# Reading a nanobody interface with holo-[acyl-carrier-protein] synthase

The target is a bacterial holo-[acyl-carrier-protein] synthase: MVLGVGIDIIEVSRIKQSIENYGERFLNRIYTPDEIEYSNAFKDKKYLHFAARFAAKEAFSKAIGTGLTDGFHFKEISISNKSNGEPHIILSGNTLERYAGEIFHISLSHINDVAVATVIREKI

The binder starts as this 119-residue nanobody: DVQLVESGGGLVQAGGSLRLSCAASGFTFSNYQMYWGRQAPGKGREWVSGVGVDGSNYAYAKSVKGRFTISRDNAKNTLYLQMNNLKPEDTALYYCARIEWGRRTKTYWGQGTQVTVSS

The two are predicted to dock like this:
């Protein structure tokens, strides 16, 4: 049974500008160390990967119904990739405790300066 | 071909303890978060606990928090559940799982090990 759906679209250049303006403070507020390491490995395309992850976290927040409120913790939702590039959600902390019993589906896509993420939330 | 084989279940009196094990094969165990779930007779599946790849990111269902401890040994490809202060309502088939929240959620379950708690 579908409990929620979230979608988010973001401009890659807006994430790039945030990173250029605020540096590690922005990165460490939003992303896990694993996400930073993975994205940085793509050098001049790193901003695409940061943007896709930001969109994924926002889409997740919409699927669970909180949005980016005080109860939402960006770093408790991490996006990891398989060797074939397939994205996965990894939860930690209070978010894991609350939602680990549910099913999530995620898809990411991007074109030019736009990244999009969709999250579907289901009950087991 | 992912395989998950649970063991350590049995009959125990209320207040007792059991340690469950899950032997994993067919994949790189250390790359995946792992979970314990259970299913009581006539009820749906219930998640019990989960642990991150390095063993430091763990969570528990409210009903078992403080009584159960999840752990993993990546060198032995084994997931554990230490169950203390067992109650009759803990009676269930316990299974370990690898759950992948991707484009399609892939779920790999073991066959389970029975835990029966007598009052």
């Amino acid at each position: 049974m579908v409990l929620g759906v979230g979608i988010d679209i973001i401009e890659v250049s807006r994430i790039k500008q945030s990173i250029e303006n605020y540096g590690e403070r922005f990165l460490n507020r939003i992303y896990t160390p694993d996400e930073i390491e993975y994205s940085n490995a793509f050098k001049d395309k790193k901003y695409l990967h940061f943007a896709a992850r930001f969109a994924a976290k926002e889409a997740f927040s919409k699927a669970i119904g909180t949005g980016l409120t005080d109860g939402f913790h960006f770093k408790e939702i991490s996006i990891s990739n398989k060797s074939n590039g397939e994205p996965h959600i990894i939860l930690s902390g209070n978010t894991l405790e609350r939602y680990a019993g549910e099913i999530f589906h995620i898809s990411l896509s991007h074109i030019n300066d736009v990244a999009v993420a969709t999250v579907i939330r289901e009950k087991i | 071909d992912v395989q998950l084989v649970e063991s350590g279940g049995g009959l125990v009196q209320a207040g007792g303890s059991l340690r469950l094990s899950c032997a994993a094969s067919g994949f790189t165990f250390s790359n995946y978060q792992m979970y314990w779930g259970r299913q009581a007779p006539g009820k749906g599946r219930e998640w019990v606990s989960g642990v991150g790849v390095d063993g430091s990111n763990y969570a528990y269902a409210k009903s078992v928090k403080g009584r159960f401890t999840i752990s993993r040994d990546n060198a032995k490809n084994t997931l554990y559940l230490q169950m203390n202060n067992l109650k009759p309502e803990d009676t269930a088939l316990y299974y370990c799982a690898r759950i992948e929240w991707g484009r399609r959620t892939k779920t790999y379950w073991g066959q389970g090990t029975q835990v029966t708690v007598s009052s």

Numbering runs sequentially along each chain and follows no antibody scheme. The nanobody's CDR3 loop pairs backbone to backbone with target strand residues Ile89 and Ile106. CDR1, CDR2 and the framework cover the neighboring surface, including the target helix bearing Leu96 and Glu97.

Every structure and verdict here comes from computed predictions, with no affinity measured. Each mutant is built on the baseline, the best design so far, and compared with it.

## CDR3 and its CDR1 neighbors

What happens when the binder's CDR3 takes W101H and T107I?

Prediction: The mutant is superior by the score and becomes the baseline. His101 keeps tryptophan's backbone pairing with target Ile89 and its packing on Ile89, Ile103 and Phe104. It gives up target Leu91 and hydrogen-bonds to the backbone of Phe104 instead of Glu102. Where threonine had no steady partner, Ile107 meets target Ile103 and Ile124, a plausible hydrophobic match. Either swap could be responsible.

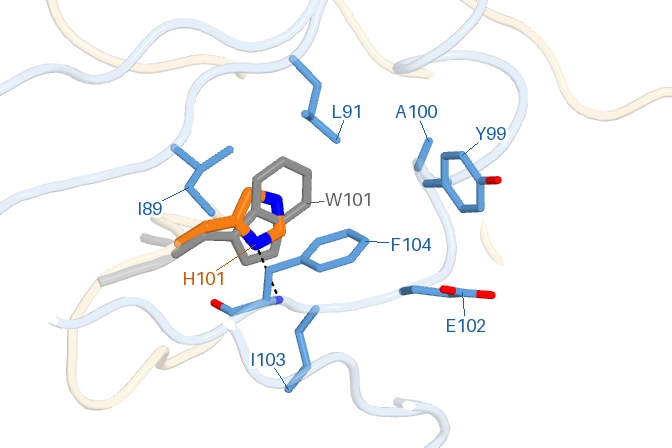
W101H, with the old side chain gray, the new one orange, and target residues including Ile89, Ile103 and Phe104 blue. Dashes in these pictures mark polar contacts in a single prediction; the discussion ignores those that don't recur across predictions.

How do Q33W and Y35R in CDR1 fare alongside I99W in CDR3?

Prediction: A large loss by the score. In the baseline, Gln33 rests on target Ile90 and hydrogen-bonds to the Leu91 backbone, Tyr35 lies against target Ala100, and Ile99 grazes target Ile103. The mutant cannot be placed reliably, perhaps because two added tryptophans crowd this surface.

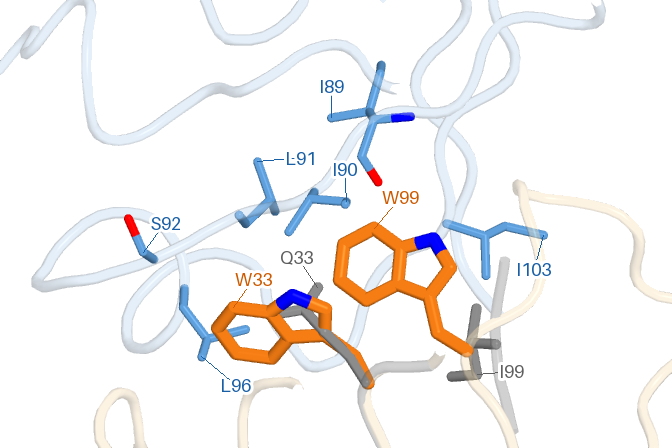
Q33W and I99W laid onto the baseline pose, near target Ile90, Leu91 and Ile103.

What follows from Y32F, G52T and H101A, one swap in each CDR?

Prediction: This mutant is far inferior by the score. No dependable complex emerges. Binder Tyr32 and Gly52 have no steady target contacts to lose, so suspicion falls on removing the His101 ring from target Ile89, Ile103 and Phe104.

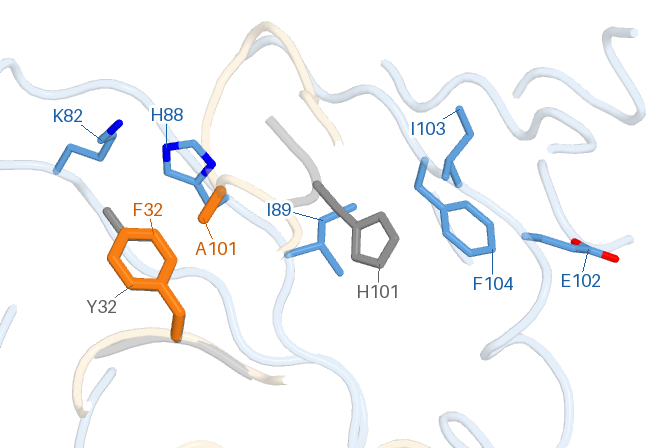
H101A and Y32F overlaid on the baseline pose, with target His88, Ile89 and Phe104.

Does shortening a CDR1 amide with Q33N matter?

Prediction: It brings a predicted gain, and Asn33 is carried forward. The hydrogen bond to the target's Leu91 backbone survives, while packing moves from Ile90 to Leu96. Binder Asn57 gains a hydrogen bond to target Glu97 as binder Lys65 loses its salt bridge there. The shorter side chain may let the loops settle differently against the helix.

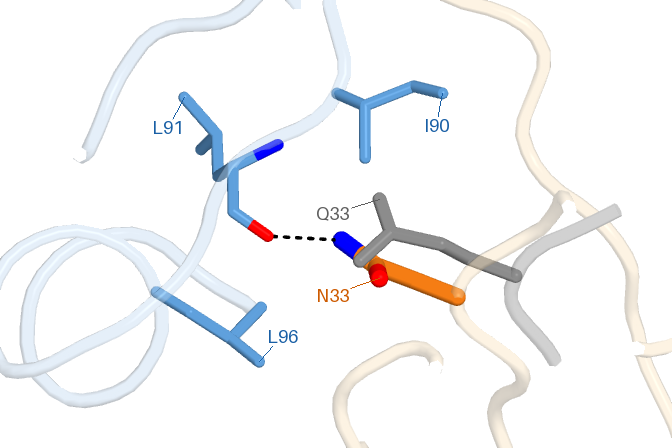
Q33N beside target Ile90, Leu91 and Leu96.

What does the CDR3 swap H101A do alone?

Prediction: The predicted loss is large. This swap is enough to leave the binder without a convincing placement. Alanine can still make backbone bonds, so the likely cause is the missing ring, which packs against target Ile89, Ile103 and Phe104.

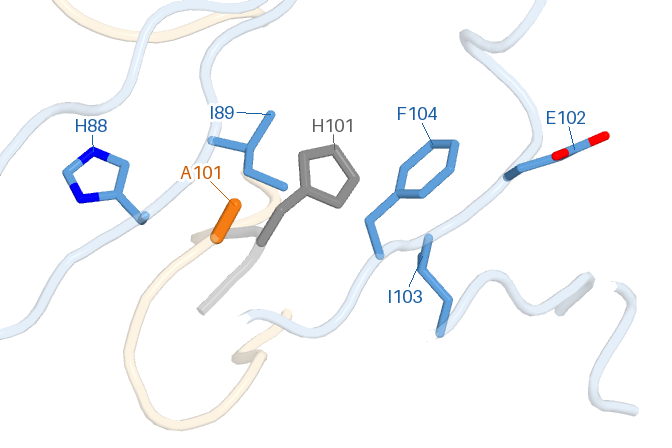
H101A laid onto the baseline pose, among target Ile89, Ile103 and Phe104.

And H101K, combined with N33I in CDR1 and Y58T in CDR2?

Prediction: By the score, the mutant is far inferior. Its position on the target is uncertain. Flexible, charged lysine may be a poor substitute for a ring beside the target's hydrophobic strand residues. Ile33 also lacks an amide to offer the target's Leu91 backbone, so the blame cannot be assigned.

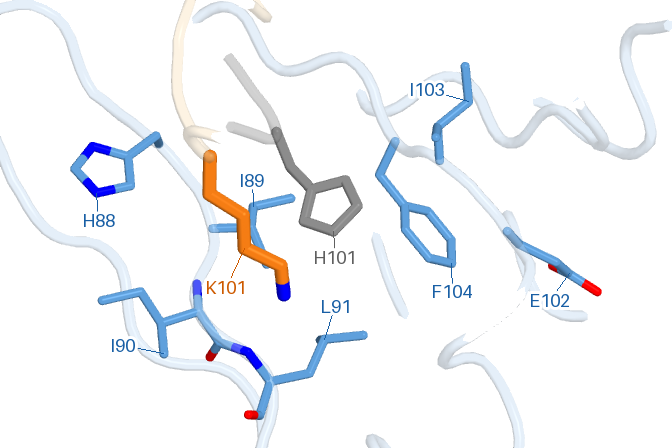
H101K overlaid on the baseline pose, near target Ile89, Leu91 and Phe104.

## CDR1 and CDR2 around the target helix

How does N33I fare when paired with N57R in CDR2?

Prediction: A large predicted loss results. Ile33 packs against target Leu91 and Leu96 but loses the Leu91 backbone hydrogen bond. Arg57 gains a salt bridge to target Glu97 and a hydrogen bond to Asn94, while dropping asparagine's bond to the Gly93 backbone. The new contacts look attractive, but may not repay the lost backbone bonds.

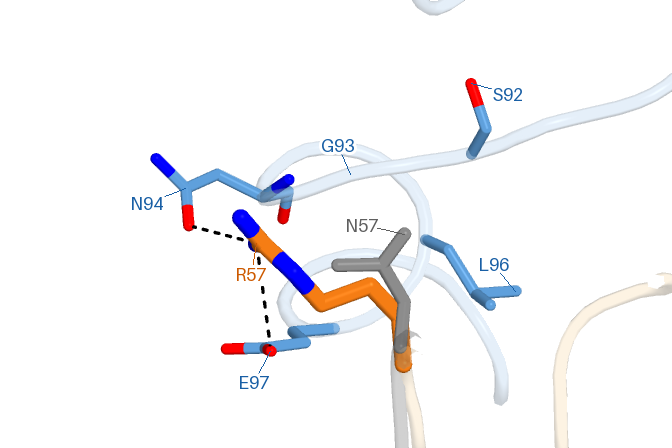
N57R beside target Gly93, Asn94 and Glu97.

What if CDR1 takes N31R and Y35W?

Prediction: The pair is superior by the score, and both swaps join the baseline. Binder position 31 only brushes target Ile90, before and after. Trp35 trades tyrosine's packing on target Ala100 for a spread across Gly101, Glu102, Ile103 and Ile124. Its broader ring is the likelier contributor, though it is not tested alone.

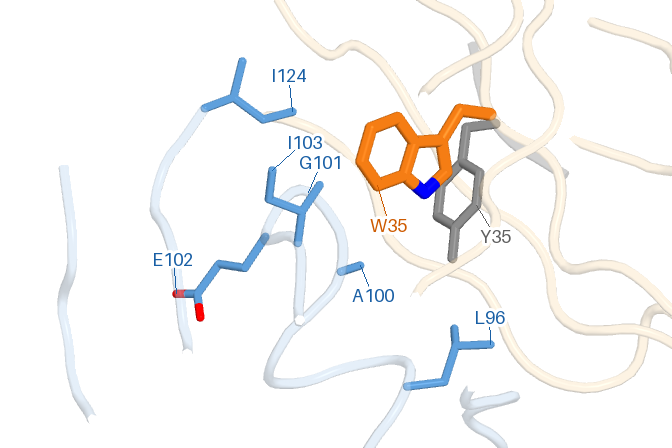
Y35W with target Ala100, Gly101, Ile103 and Ile124.

What comes of adding a positive charge to CDR2 with Y58R?

Prediction: The score is about level, and the baseline stays. Tyr58 only skims target Leu96 and Glu97. Arginine also just skims Glu97, forming no salt bridge despite the opposite charges.

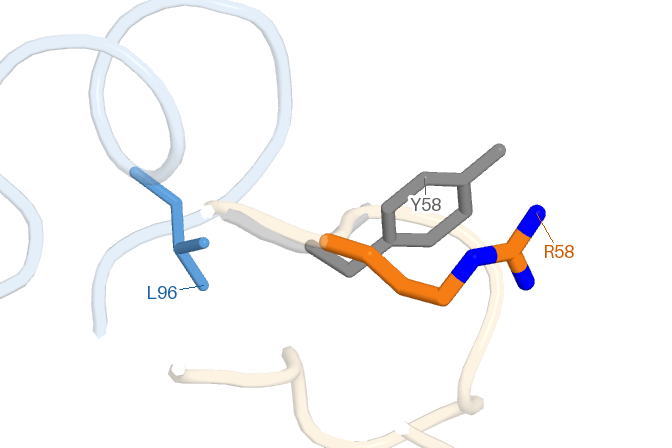
Y58R near target Leu96.

## The target strands and the interface rim

How does the binder respond to R31D in CDR1 with H101N and T105P in CDR3?

Prediction: It takes a large predicted loss. No trustworthy pose remains. Baseline Thr105 hydrogen-bonds to target Phe104 and His105, whereas proline has neither a hydroxyl nor a backbone NH. Asn101 also removes the ring that lies against target Ile89. Either change could unseat CDR3.

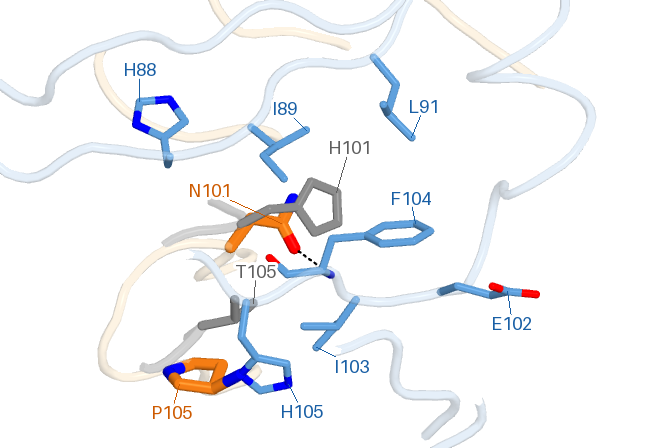
H101N and T105P with target Ile89, Phe104 and His105.

What about T105P with H101A and the CDR2 swap Y58I?

Prediction: This combination is far inferior by the score. Again the binder has no reliable placement. H101A alone does comparable damage in an earlier baseline, so the result says little about the proline or about isoleucine at the rim.

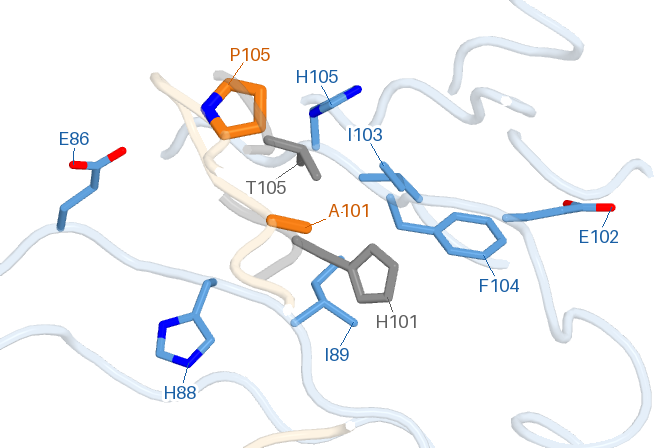
H101A and T105P near target Ile89, Ile103 and His105.

Does Y58T by itself make a difference?

Prediction: The score shows essentially no change, so Tyr58 stays. Threonine makes only glancing contact with target Glu97. Since arginine is also tolerated, binder position 58 appears peripheral, and Y58T probably contributes little to the earlier loss with N33I and H101K.

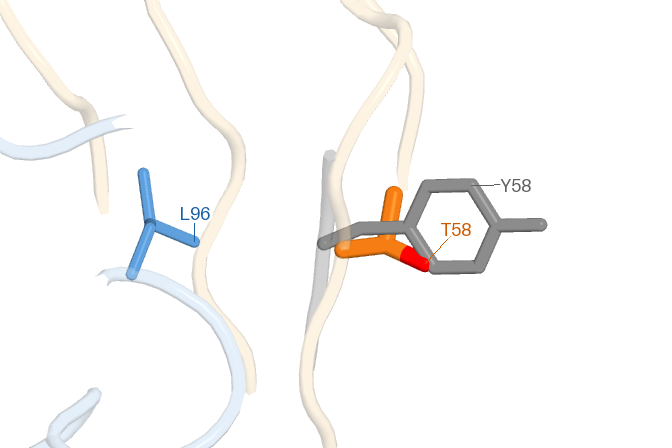
Y58T beside target Leu96.

What happens with N33L in CDR1 and E100W in CDR3?

Prediction: The outcome is a large predicted loss. The mutant's pose is unresolved, but the old contacts suggest why. Asn33 hydrogen-bonds to the target's Leu91 backbone, and Glu100 forms a salt bridge with target Lys82 while resting on His88. Neither replacement side chain can reproduce its predecessor's polar role.

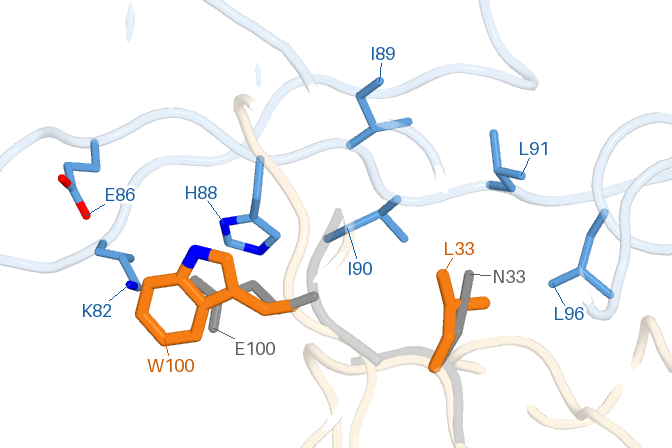
N33L and E100W laid onto the baseline pose, with target Lys82, His88 and Leu91.

How do H101W, R104Q and T105S work together in CDR3?

Prediction: They leave the mutant far inferior by the score. Trp101 reaches target Leu91 again and bonds to the backbone of Glu102 instead of Phe104. Ser105 keeps threonine's hydrogen bonds but, lacking its methyl group, loses packing on target Ile103. Binder position 104 hardly meets target His105 either way. These modest shifts do not clearly explain so large a drop.

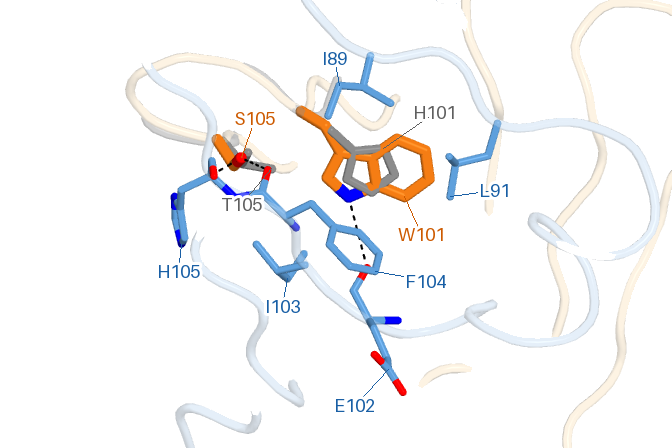
H101W and T105S among target Leu91, Ile103, Phe104 and His105.

What is the effect of Y32H in CDR1 plus the CDR3 charge reversal R103E?

Prediction: It is roughly a tie by the score, and neither swap is kept. His32 loses tyrosine's contact with target His88. Glu103 replaces a salt bridge to target Glu86 with a like-charge approach, yet gains a backbone hydrogen bond there and packs against Glu86, Pro87 and Ser107. These effects may cancel.

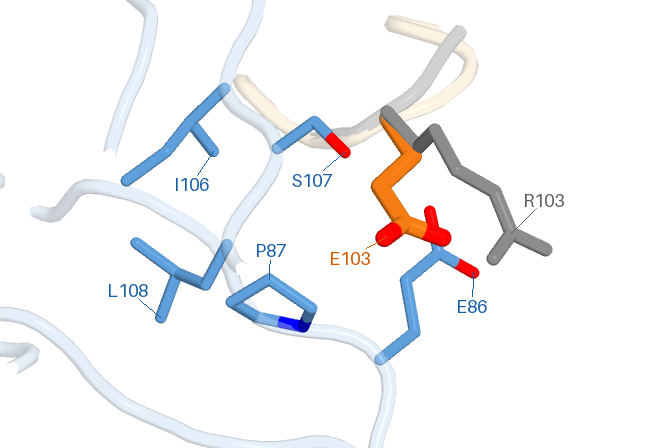
R103E beside target Glu86, Pro87 and Ser107.

## Between strand and helix

What results from N33Q in CDR1 with V53L and N57H in CDR2?

Prediction: A predicted gain makes this mutant the baseline. Gln33 packs against target Leu96 and bonds to the backbone of Ala100 instead of Leu91. The longer Leu53 rests on target Ile90, which valine scarcely reaches. His57 stays against target Gly93 and Glu97 without asparagine's hydrogen bonds. Added nonpolar contact may outweigh those bonds, but no single swap can be credited.

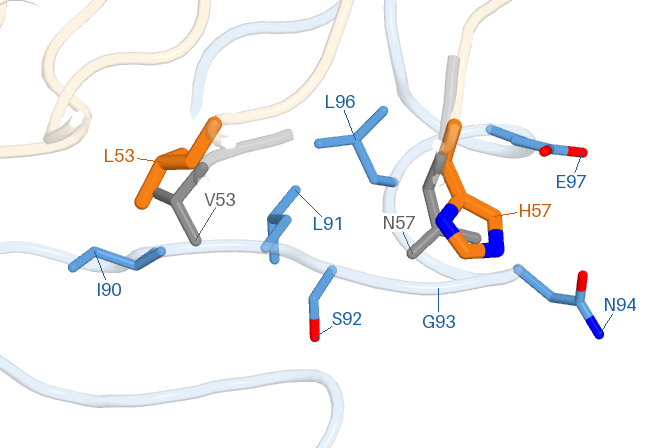
N57H and V53L with target Ile90, Gly93 and Glu97.

## What this target wants from a binder

The best design overall is this last baseline: DVQLVESGGGLVQAGGSLRLSCAASGFTFSRYQMWWGRQAPGKGREWVSGVGLDGSHYAYAKSVKGRFTISRDNAKNTLYLQMNNLKPEDTALYYCARIEHGRRTKIYWGQGTQVTVSS

It carries N31R, Y35W, V53L, N57H, W101H and T107I, with position 33 back at glutamine. It is far superior to the start by the score, and its interface is predicted with confidence.

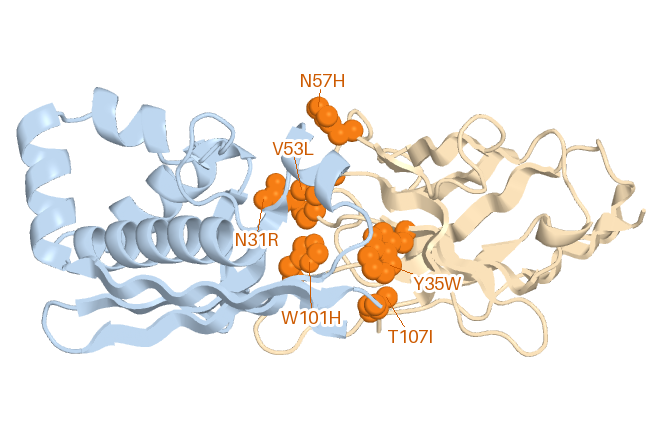
The final complex, with the target pale blue, the binder pale orange, and side chains that differ from the start as orange spheres.

The predictions favor a CDR3 that pairs with the target's strand backbones, with His101 against target Ile89, Ile103 and Phe104. The best design also keeps Thr105 for hydrogen bonding and packing, and acidic Glu100 opposite target Lys82. Around this core, favored designs add hydrophobic cover: Trp35 and Ile107 over target Ile103 and Ile124, and Leu53 on target Ile90.

Binder position 33 appears to want an amide that reaches the target backbone, with the best length perhaps depending on its neighbors. Asparagine or histidine fits at 57, while 58 tolerates varied side chains.

Above all, the predictions argue against alanine at binder position 101. Other replacements for His101, hydrophobic residues at 33, arginine at 35 or 57, tryptophan at 99 or 100, and proline or serine at 105 also deserve caution, although their predicted losses all come in combination with other swaps.